User: How does this nanobody sit on its target, the ATP synthase epsilon chain from Alphaproteobacteria?

Target: MVEKIKLDLVSPDKVLLSEEFEMVTLPGGEGDYGVMFGHQPMITTLRPGIIETERSGESPLRFYVDGGFAEITNVDCSVLADDAILLSDIEKIEIEQRIKNAEENFNDLNNDIDIALNHTRIEVLKRILTEI

Starting design: QVQLVESGGGLVQAGGSLRLSCAASGFTVSSDVMYWYRQAPGKEREWVAAIGKNDGKTEYADSVKGRFTISRDNAKNTVYLQMNSLKPEDTAVYYCYVFIEGQYWGQGTQVTVSA

Folding the sequences together gives this model.
């Protein structure tokens, strides 16, 4: 019997996902890491990146997330994201528009942290565009 | 037709300098964010520098900050990467990139830095 962790993925407008998985990979501020049942409790910020799920017998679900945080317990992983999209539902034009929006903001960013995050956002979106 | 053509690569000793050029056609270089990437043998392509639209800001990867400078000459529709204090770790194929209605890459120019 494989124990599972519940992933709740929420954006300002809706709940995108509330299901159990064997593992969830998060784009944490210091790198990607996996979360499974029994994980030590923590709260982490998320960089722009991909949440990926793992459940036996199924293809992984992959979500683009941008901004937000994850609250992890030994049984739950709650992700509140400023922007989140399931990659199998996204059209190429929607990714392209997000790249354009990030490039429009390029000159207006005033600090190194926001500039680095915006660059990360662009790079993740470009990778998604190449893979879909 | 958007096209990007890099030039200026070559063999240089550590501590030396090179200037790469990216000649663009089919669009105006000042109208878009322009990027340099590089790819070393056996490694994934990595971002090096970017320059924003118009009078835009420049940004650099940590590994090249203070040594590399991205610029553009709108009259020649060309983007430059001035590379100073070169290290063997800078050895790679360097690519120019723009996103307009899709992704556009140049064919790349080889930079080799000998110890």
């Amino acid at each position: 019997m494989v124990e599972k962790i519940k992933l709740d993925l929420v954006s300002p407008d809706k709940v995108l996902l509330s299901e159990e998985f064997e593992m969830v990979t998060l784009p944490g501020g210091e790198g990607d890491y996996g979360v499974m049942f029994g994980h030590q409790p923590m709260i982490t910020t998320l960089r722009p990146g991909i949440i990926e799920t793992e459940r036996s017998g199924e293809s992984p679900l992959r979500f683009y997330v941008d901004g937000g945080f994850a609250e992890i317990t030994n049984v739950d992983c709650s992700v509140l994201a400023d922007d989140a999209i399931l990659l199998s539902d996204i059209e190429k034009i929607e990714i392209e528009q997000r790249i354009k929006n990030a490039e429009e903001n390029f000159n207006d960013l005033n600090n190194d942290i926001d500039i680095a995050l915006n660059h990360t956002r662009i790079e993740v979106l470009k990778r998604i565009l190449t893979e879909i | 037709q958007v096209q990007l053509v890099e030039s200026g690569g070559g063999l240089v000793q550590a501590g030396g300098s090179l200037r790469l050029s990216c000649a663009a056609s089919g669009f105006t270089v000042s109208s878009d964010v322009m990027y340099w990437y590089r790819q070393a043998p056996g490694k994934e392509r990595e971002w090096v520098a970017a320059i924003g639209k118009n009078d835009g800001k420049t940004e650099y990867a940590d590994s090249v900050k203070g040594r590399f400078t991205i610029s553009r000459d709108n009259a020649k529709n060309t983007v430059y990467l001035q590379m100073n204090s070169l290290k063997p770790e800078d050895t790679a194929v360097y690519y120019c990139y723009v996103f307009i209605e899709g992704q556009y890459w140049g064919q790349g120019t080889q930079v080799t830095v000998s110890a």

Advisor: It lies against a mostly helical surface. Numbering each chain sequentially, rather than by an antibody scheme, binder V33 and A50 rest on target F106, while binder Y35, Y37 and Y97 gather around target K126. In CDR2, K53 and K57 reach target E104, N107, L109 and N110. In CDR3, F99 lies against target E96, I99, K100 and L129. Every structure and binding outcome here is computed rather than measured.

User: Is the G52L, G56L variant worth pursuing for binding?

Advisor: No, it's predicted to bind far worse. Both CDR2 glycines graze target N107, and G52 also brushes target F106. With leucines, no reliable pose emerges; they may crowd the interface or distort the loop.

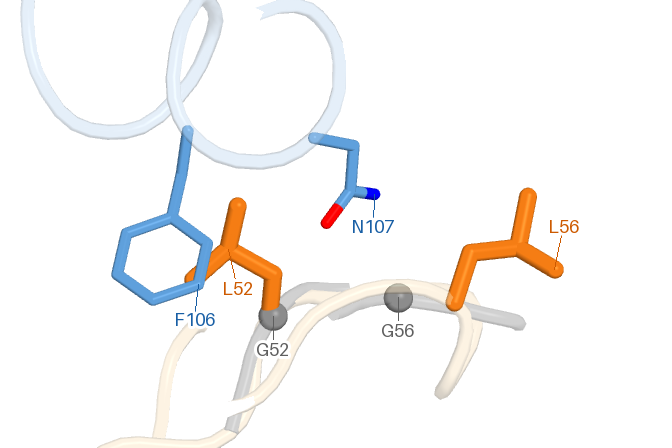
G52L and G56L overlaid on the earlier pose near target F106 and N107, with old side chains gray, new ones orange and target residues blue. These views use one predicted model apiece and draw its polar contacts as dashes; the description keeps to bonds found in a majority of the models.

User: Could F99L weaken the interaction with the target?

Advisor: Unlikely; it's expected to strengthen it, and becomes the current lead. Leucine keeps the packing against target E96, I99 and K100 and adds a backbone hydrogen bond to K100. It gives up target L129, and binder Q103 loses its hydrogen bond to target T130. The smaller side chain may let the backbone settle closer.

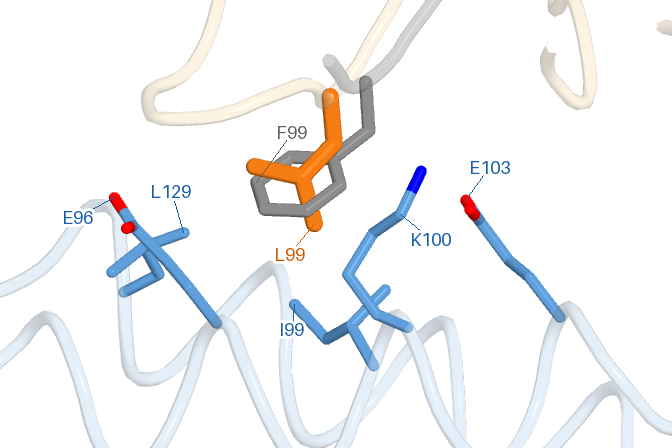
F99L among target E96, I99, K100 and L129.

User: Does V33L with Y97T strengthen the binder's hold?

Advisor: No, predicted binding gets much weaker. In the current lead, V33 of CDR1 touches target E103 and F106, and Y97 of CDR3 leans on target K126. The variant can't be placed reliably, so contacts don't reveal which change hurts.

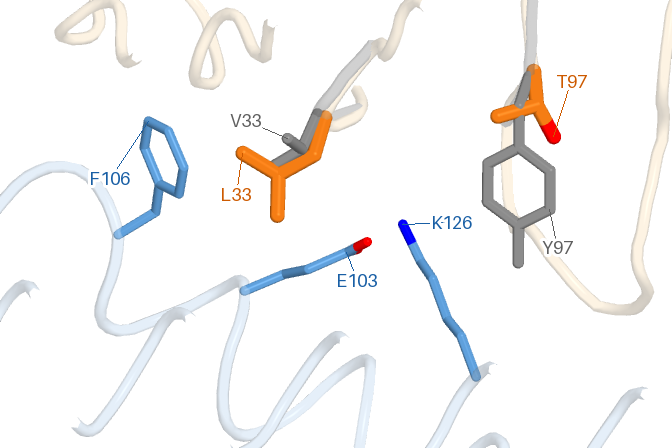
V33L and Y97T overlaid near target E103, F106 and K126.

User: Quick sanity check on D32E with E59I: gain, loss, or wash?

Advisor: A predicted gain, and both changes join the current lead. In CDR1, E32 keeps the salt bridge to target K100, though it approaches the target's like-charged E103. In CDR2, position 59 extends its packing from target F106 to I115 and H119 too, while binder A50 leaves F106. Isoleucine plausibly suits that largely nonpolar patch, but neither change is tested alone.

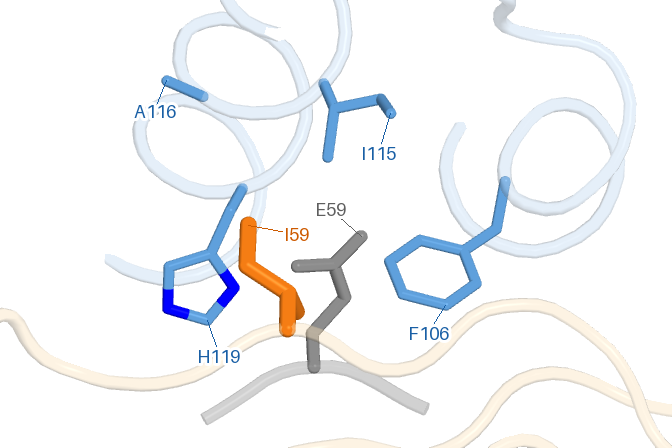
E59I beside target F106, I115 and H119.

User: Tighter or looser binding after Y35E and L99Y?

Advisor: Much looser in the prediction, with no dependable pose. Binder Y35 hydrogen-bonds to target E103 and packs against E103, I122 and K126. Losing that ring could matter, as could putting a bulky, polar one at binder position 99.

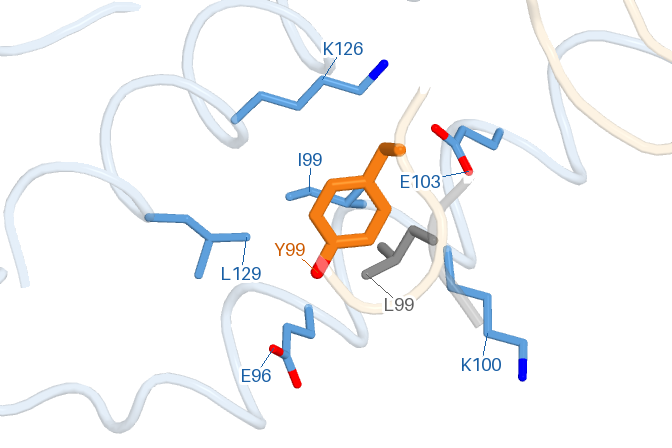
L99Y among target E96, I99, K100 and L129.

User: I'm worried G52P with L99I might wreck binding. Should I be?

Advisor: Yes, binding is predicted to worsen sharply, leaving no convincing pose. Proline may strain CDR2 beside target F106 and N107, while isoleucine's branching may fit less well against target I99 and K100.

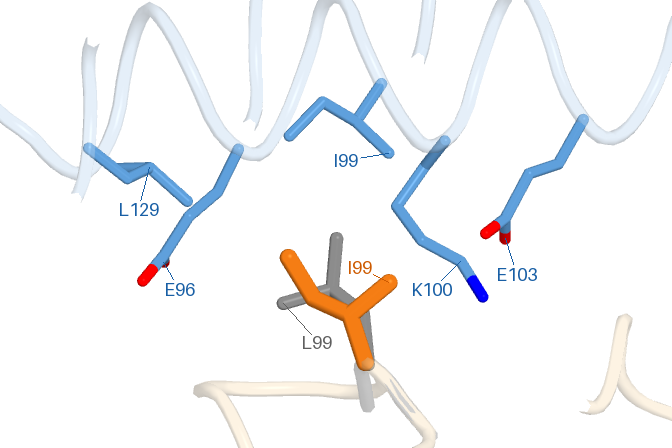
L99I near target E96, I99 and K100.

User: Is V33H with Y35D worth pursuing?

Advisor: Yes, it's modelled to bind better, and both enter the current lead. Binder H33 touches target E103 and F106, where valine by now reaches only E103. Binder D35 trades tyrosine's packing and hydrogen bond for a salt bridge with target K126, despite lying near the acidic E103.

Elsewhere, binder G102 and Q103 gain hydrogen bonds to target E96 and T130, and binder E32 escapes target E103. Binder W47 and I59 lose packing against target E123 and I115. The credit belongs to the pair.

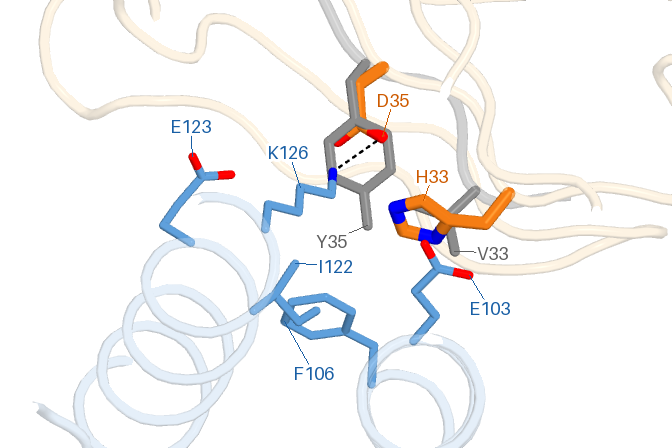
V33H and Y35D with target E103, F106 and K126.

User: Could G102K with Q103E weaken the interaction?

Advisor: Yes, the prediction is weaker binding. These CDR3 changes cost both newly gained hydrogen bonds: binder K102 only grazes target E96, and binder E103 keeps its packing against target L129 but releases T130.

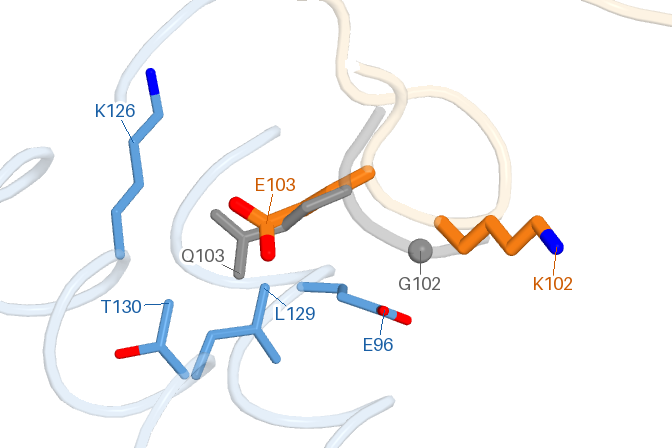
G102K and Q103E near target E96, L129 and T130.

User: Does L99I alone strengthen the hold?

Advisor: No, computed binding gets weaker. Isoleucine retains target E96, I99 and the backbone hydrogen bond to K100, but stops packing against K100. Binder Y37 and K57 lose packing against target E123 and N107, and the bond to target T130 goes. Shape seems to matter even at equal size.

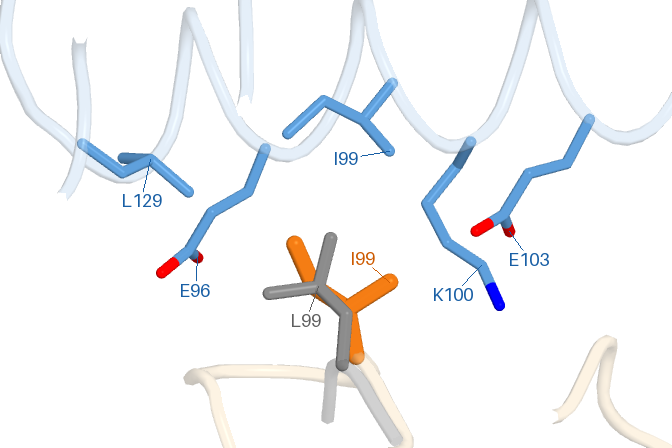
L99I beside target E96, I99, K100 and L129.

User: Quick check on E32Y: gain, loss, or wash?

Advisor: A predicted wash, so the current lead keeps E32. Tyrosine drops the salt bridge to target K100 and finds no lasting contact, while the backbone hydrogen bond to that lysine passes from binder L99 to binder I100. The bridge appears dispensable.

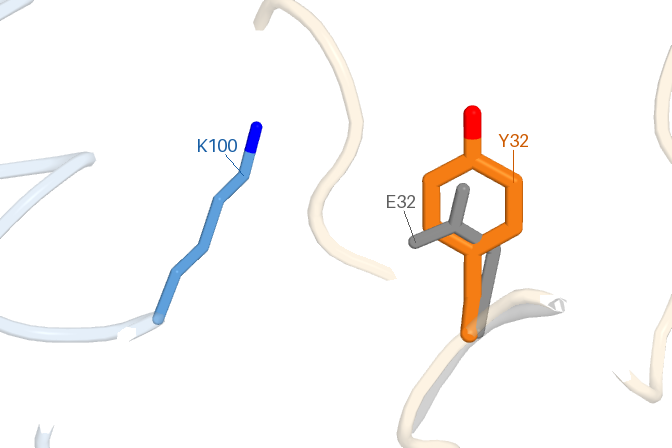
E32Y with target K100.

User: Tighter or looser after Y97E and L99E?

Advisor: Far looser, as modelled. Binder E97 swaps packing against target K126 for a salt bridge. Binder E99 keeps its backbone hydrogen bond but loses leucine's packing and sits near the target's acidic E96. Binder D35 also nears target E123, and binder Q103 leaves target L129 and T130. Repulsion and lost contacts probably outweigh the new bridge and the packing regained by binder W47 and I59.

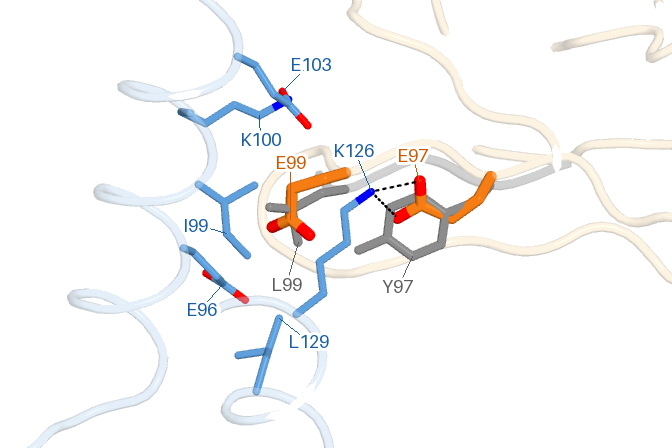
Y97E and L99E among target E96, I99, K100 and K126.

User: Should I worry that D35V with G102L might wreck binding?

Advisor: Yes, it's predicted to worsen greatly, with no trustworthy pose. Valine can't form aspartate's salt bridge to target K126, and leucine may disturb the backbone that binder G102 presents to target E96.

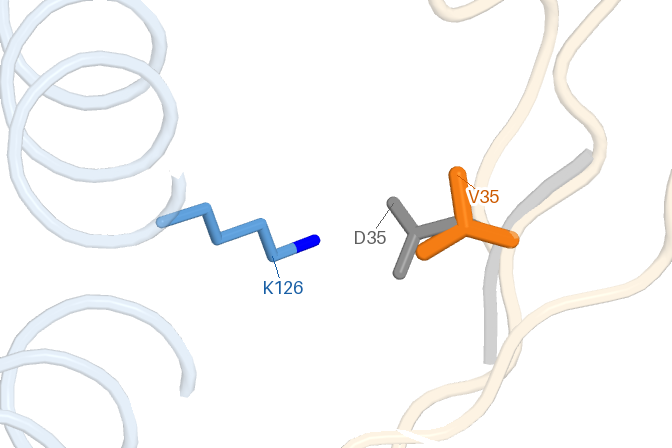
D35V overlaid near target K126.

User: Is E101S worth pursuing?

Advisor: Not for binding; the prediction is about the same, and the current lead stands. Glutamate and serine both merely skim target E96, so this CDR3 side chain seems to contribute little.

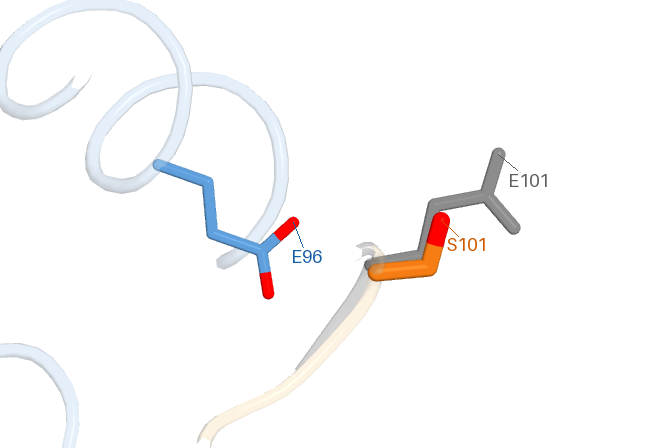
E101S beside target E96.

User: Could D35F with I59E weaken the interaction?

Advisor: Yes, it's expected to weaken severely, and no clear pose forms. Phenylalanine removes the charge facing target K126, while glutamate returns a charge beside target F106. The starting design accommodates that glutamate and a ring at position 35, so the surrounding residues may matter.

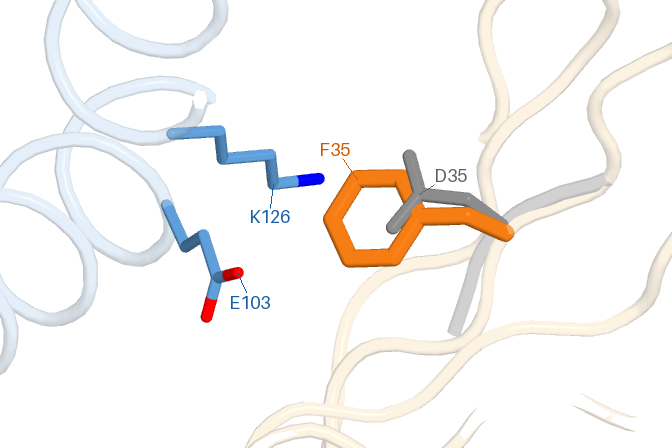
D35F overlaid near target E103 and K126.

User: Does D35S with G56A strengthen the hold?

Advisor: No, predicted binding gets far weaker, without a settled pose. Serine lacks the charge to pair with target K126, and alanine may restrict CDR2 near target N107. Either could be responsible.

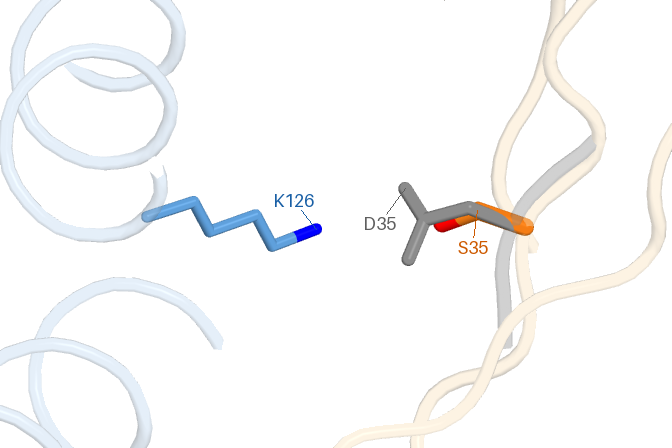
D35S overlaid beside target K126.

User: E32V with L99Y: gain, loss, or wash?

Advisor: A large predicted loss, with no reliable placement. Valine can't bridge to target K100, but E32Y sheds that bridge harmlessly. Suspicion therefore leans toward tyrosine disrupting leucine's fit against target E96, I99 and K100, though L99Y isn't tested alone.

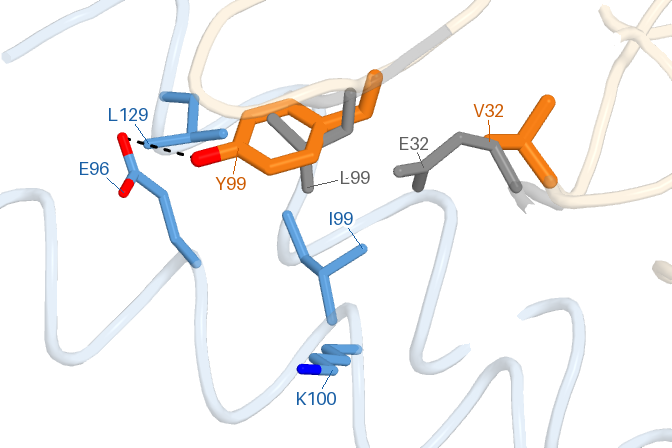
E32V and L99Y near target E96, I99 and K100.

User: Tighter or looser after L99E and E101H?

Advisor: Much looser by prediction, and the pose is uncertain. Binder E101 hardly meets target E96 and tolerates serine, so the likelier cause is replacing a well-packed leucine with an acid beside E96. Histidine may contribute too.

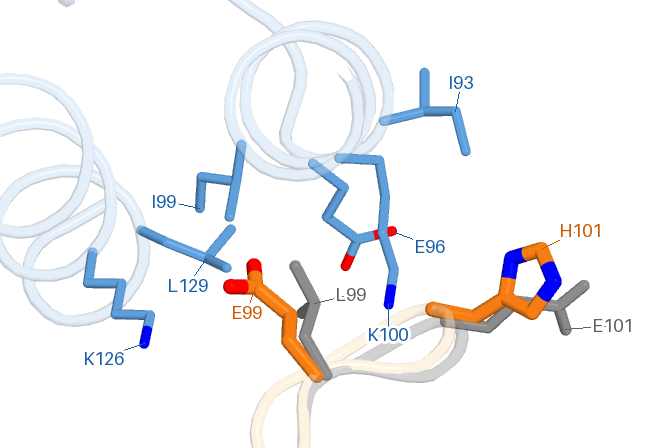
L99E and E101H overlaid near target E96, I99 and K100.

User: Which design comes out best?

Advisor: The one carrying D32E, V33H, Y35D, E59I and F99L. It's predicted to bind far better than the start, with moderate confidence in its interface.

Final design: QVQLVESGGGLVQAGGSLRLSCAASGFTVSSEHMDWYRQAPGKEREWVAAIGKNDGKTIYADSVKGRFTISRDNAKNTVYLQMNSLKPEDTAVYYCYVLIEGQYWGQGTQVTVSA

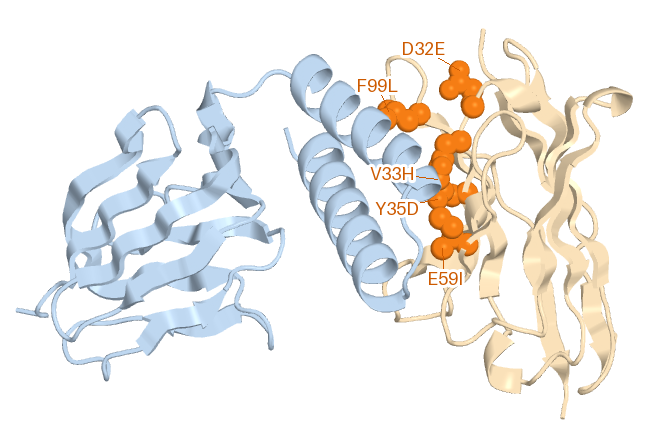
The final complex, with the target pale blue, the binder pale orange and the changed side chains as orange spheres.

User: What does this target want from a binder?

Advisor: The predictions most clearly favor leucine at binder position 99, against target E96, I99 and K100, over phenylalanine or isoleucine. They also favor histidine at 33 against target E103 and F106, aspartate at 35 facing target K126, and nonpolar isoleucine at 59 on target F106, although these come from paired changes.

Binder aromatics Y37, W47 and Y97 cover target H119, E123 and K126, while binder K53 and K57 make polar contacts with target E104, L109 and N110. Keeping binder G102 and Q103 preserves hydrogen bonds to target E96 and T130. Binder positions 32 and 101 look more forgiving.

The predictions disfavor variants that replace binder glycines 52 or 56 or tyrosine 97, put tyrosine or glutamate at 99, or swap D35 for valine, phenylalanine or serine. Each of those warnings rests on paired changes too.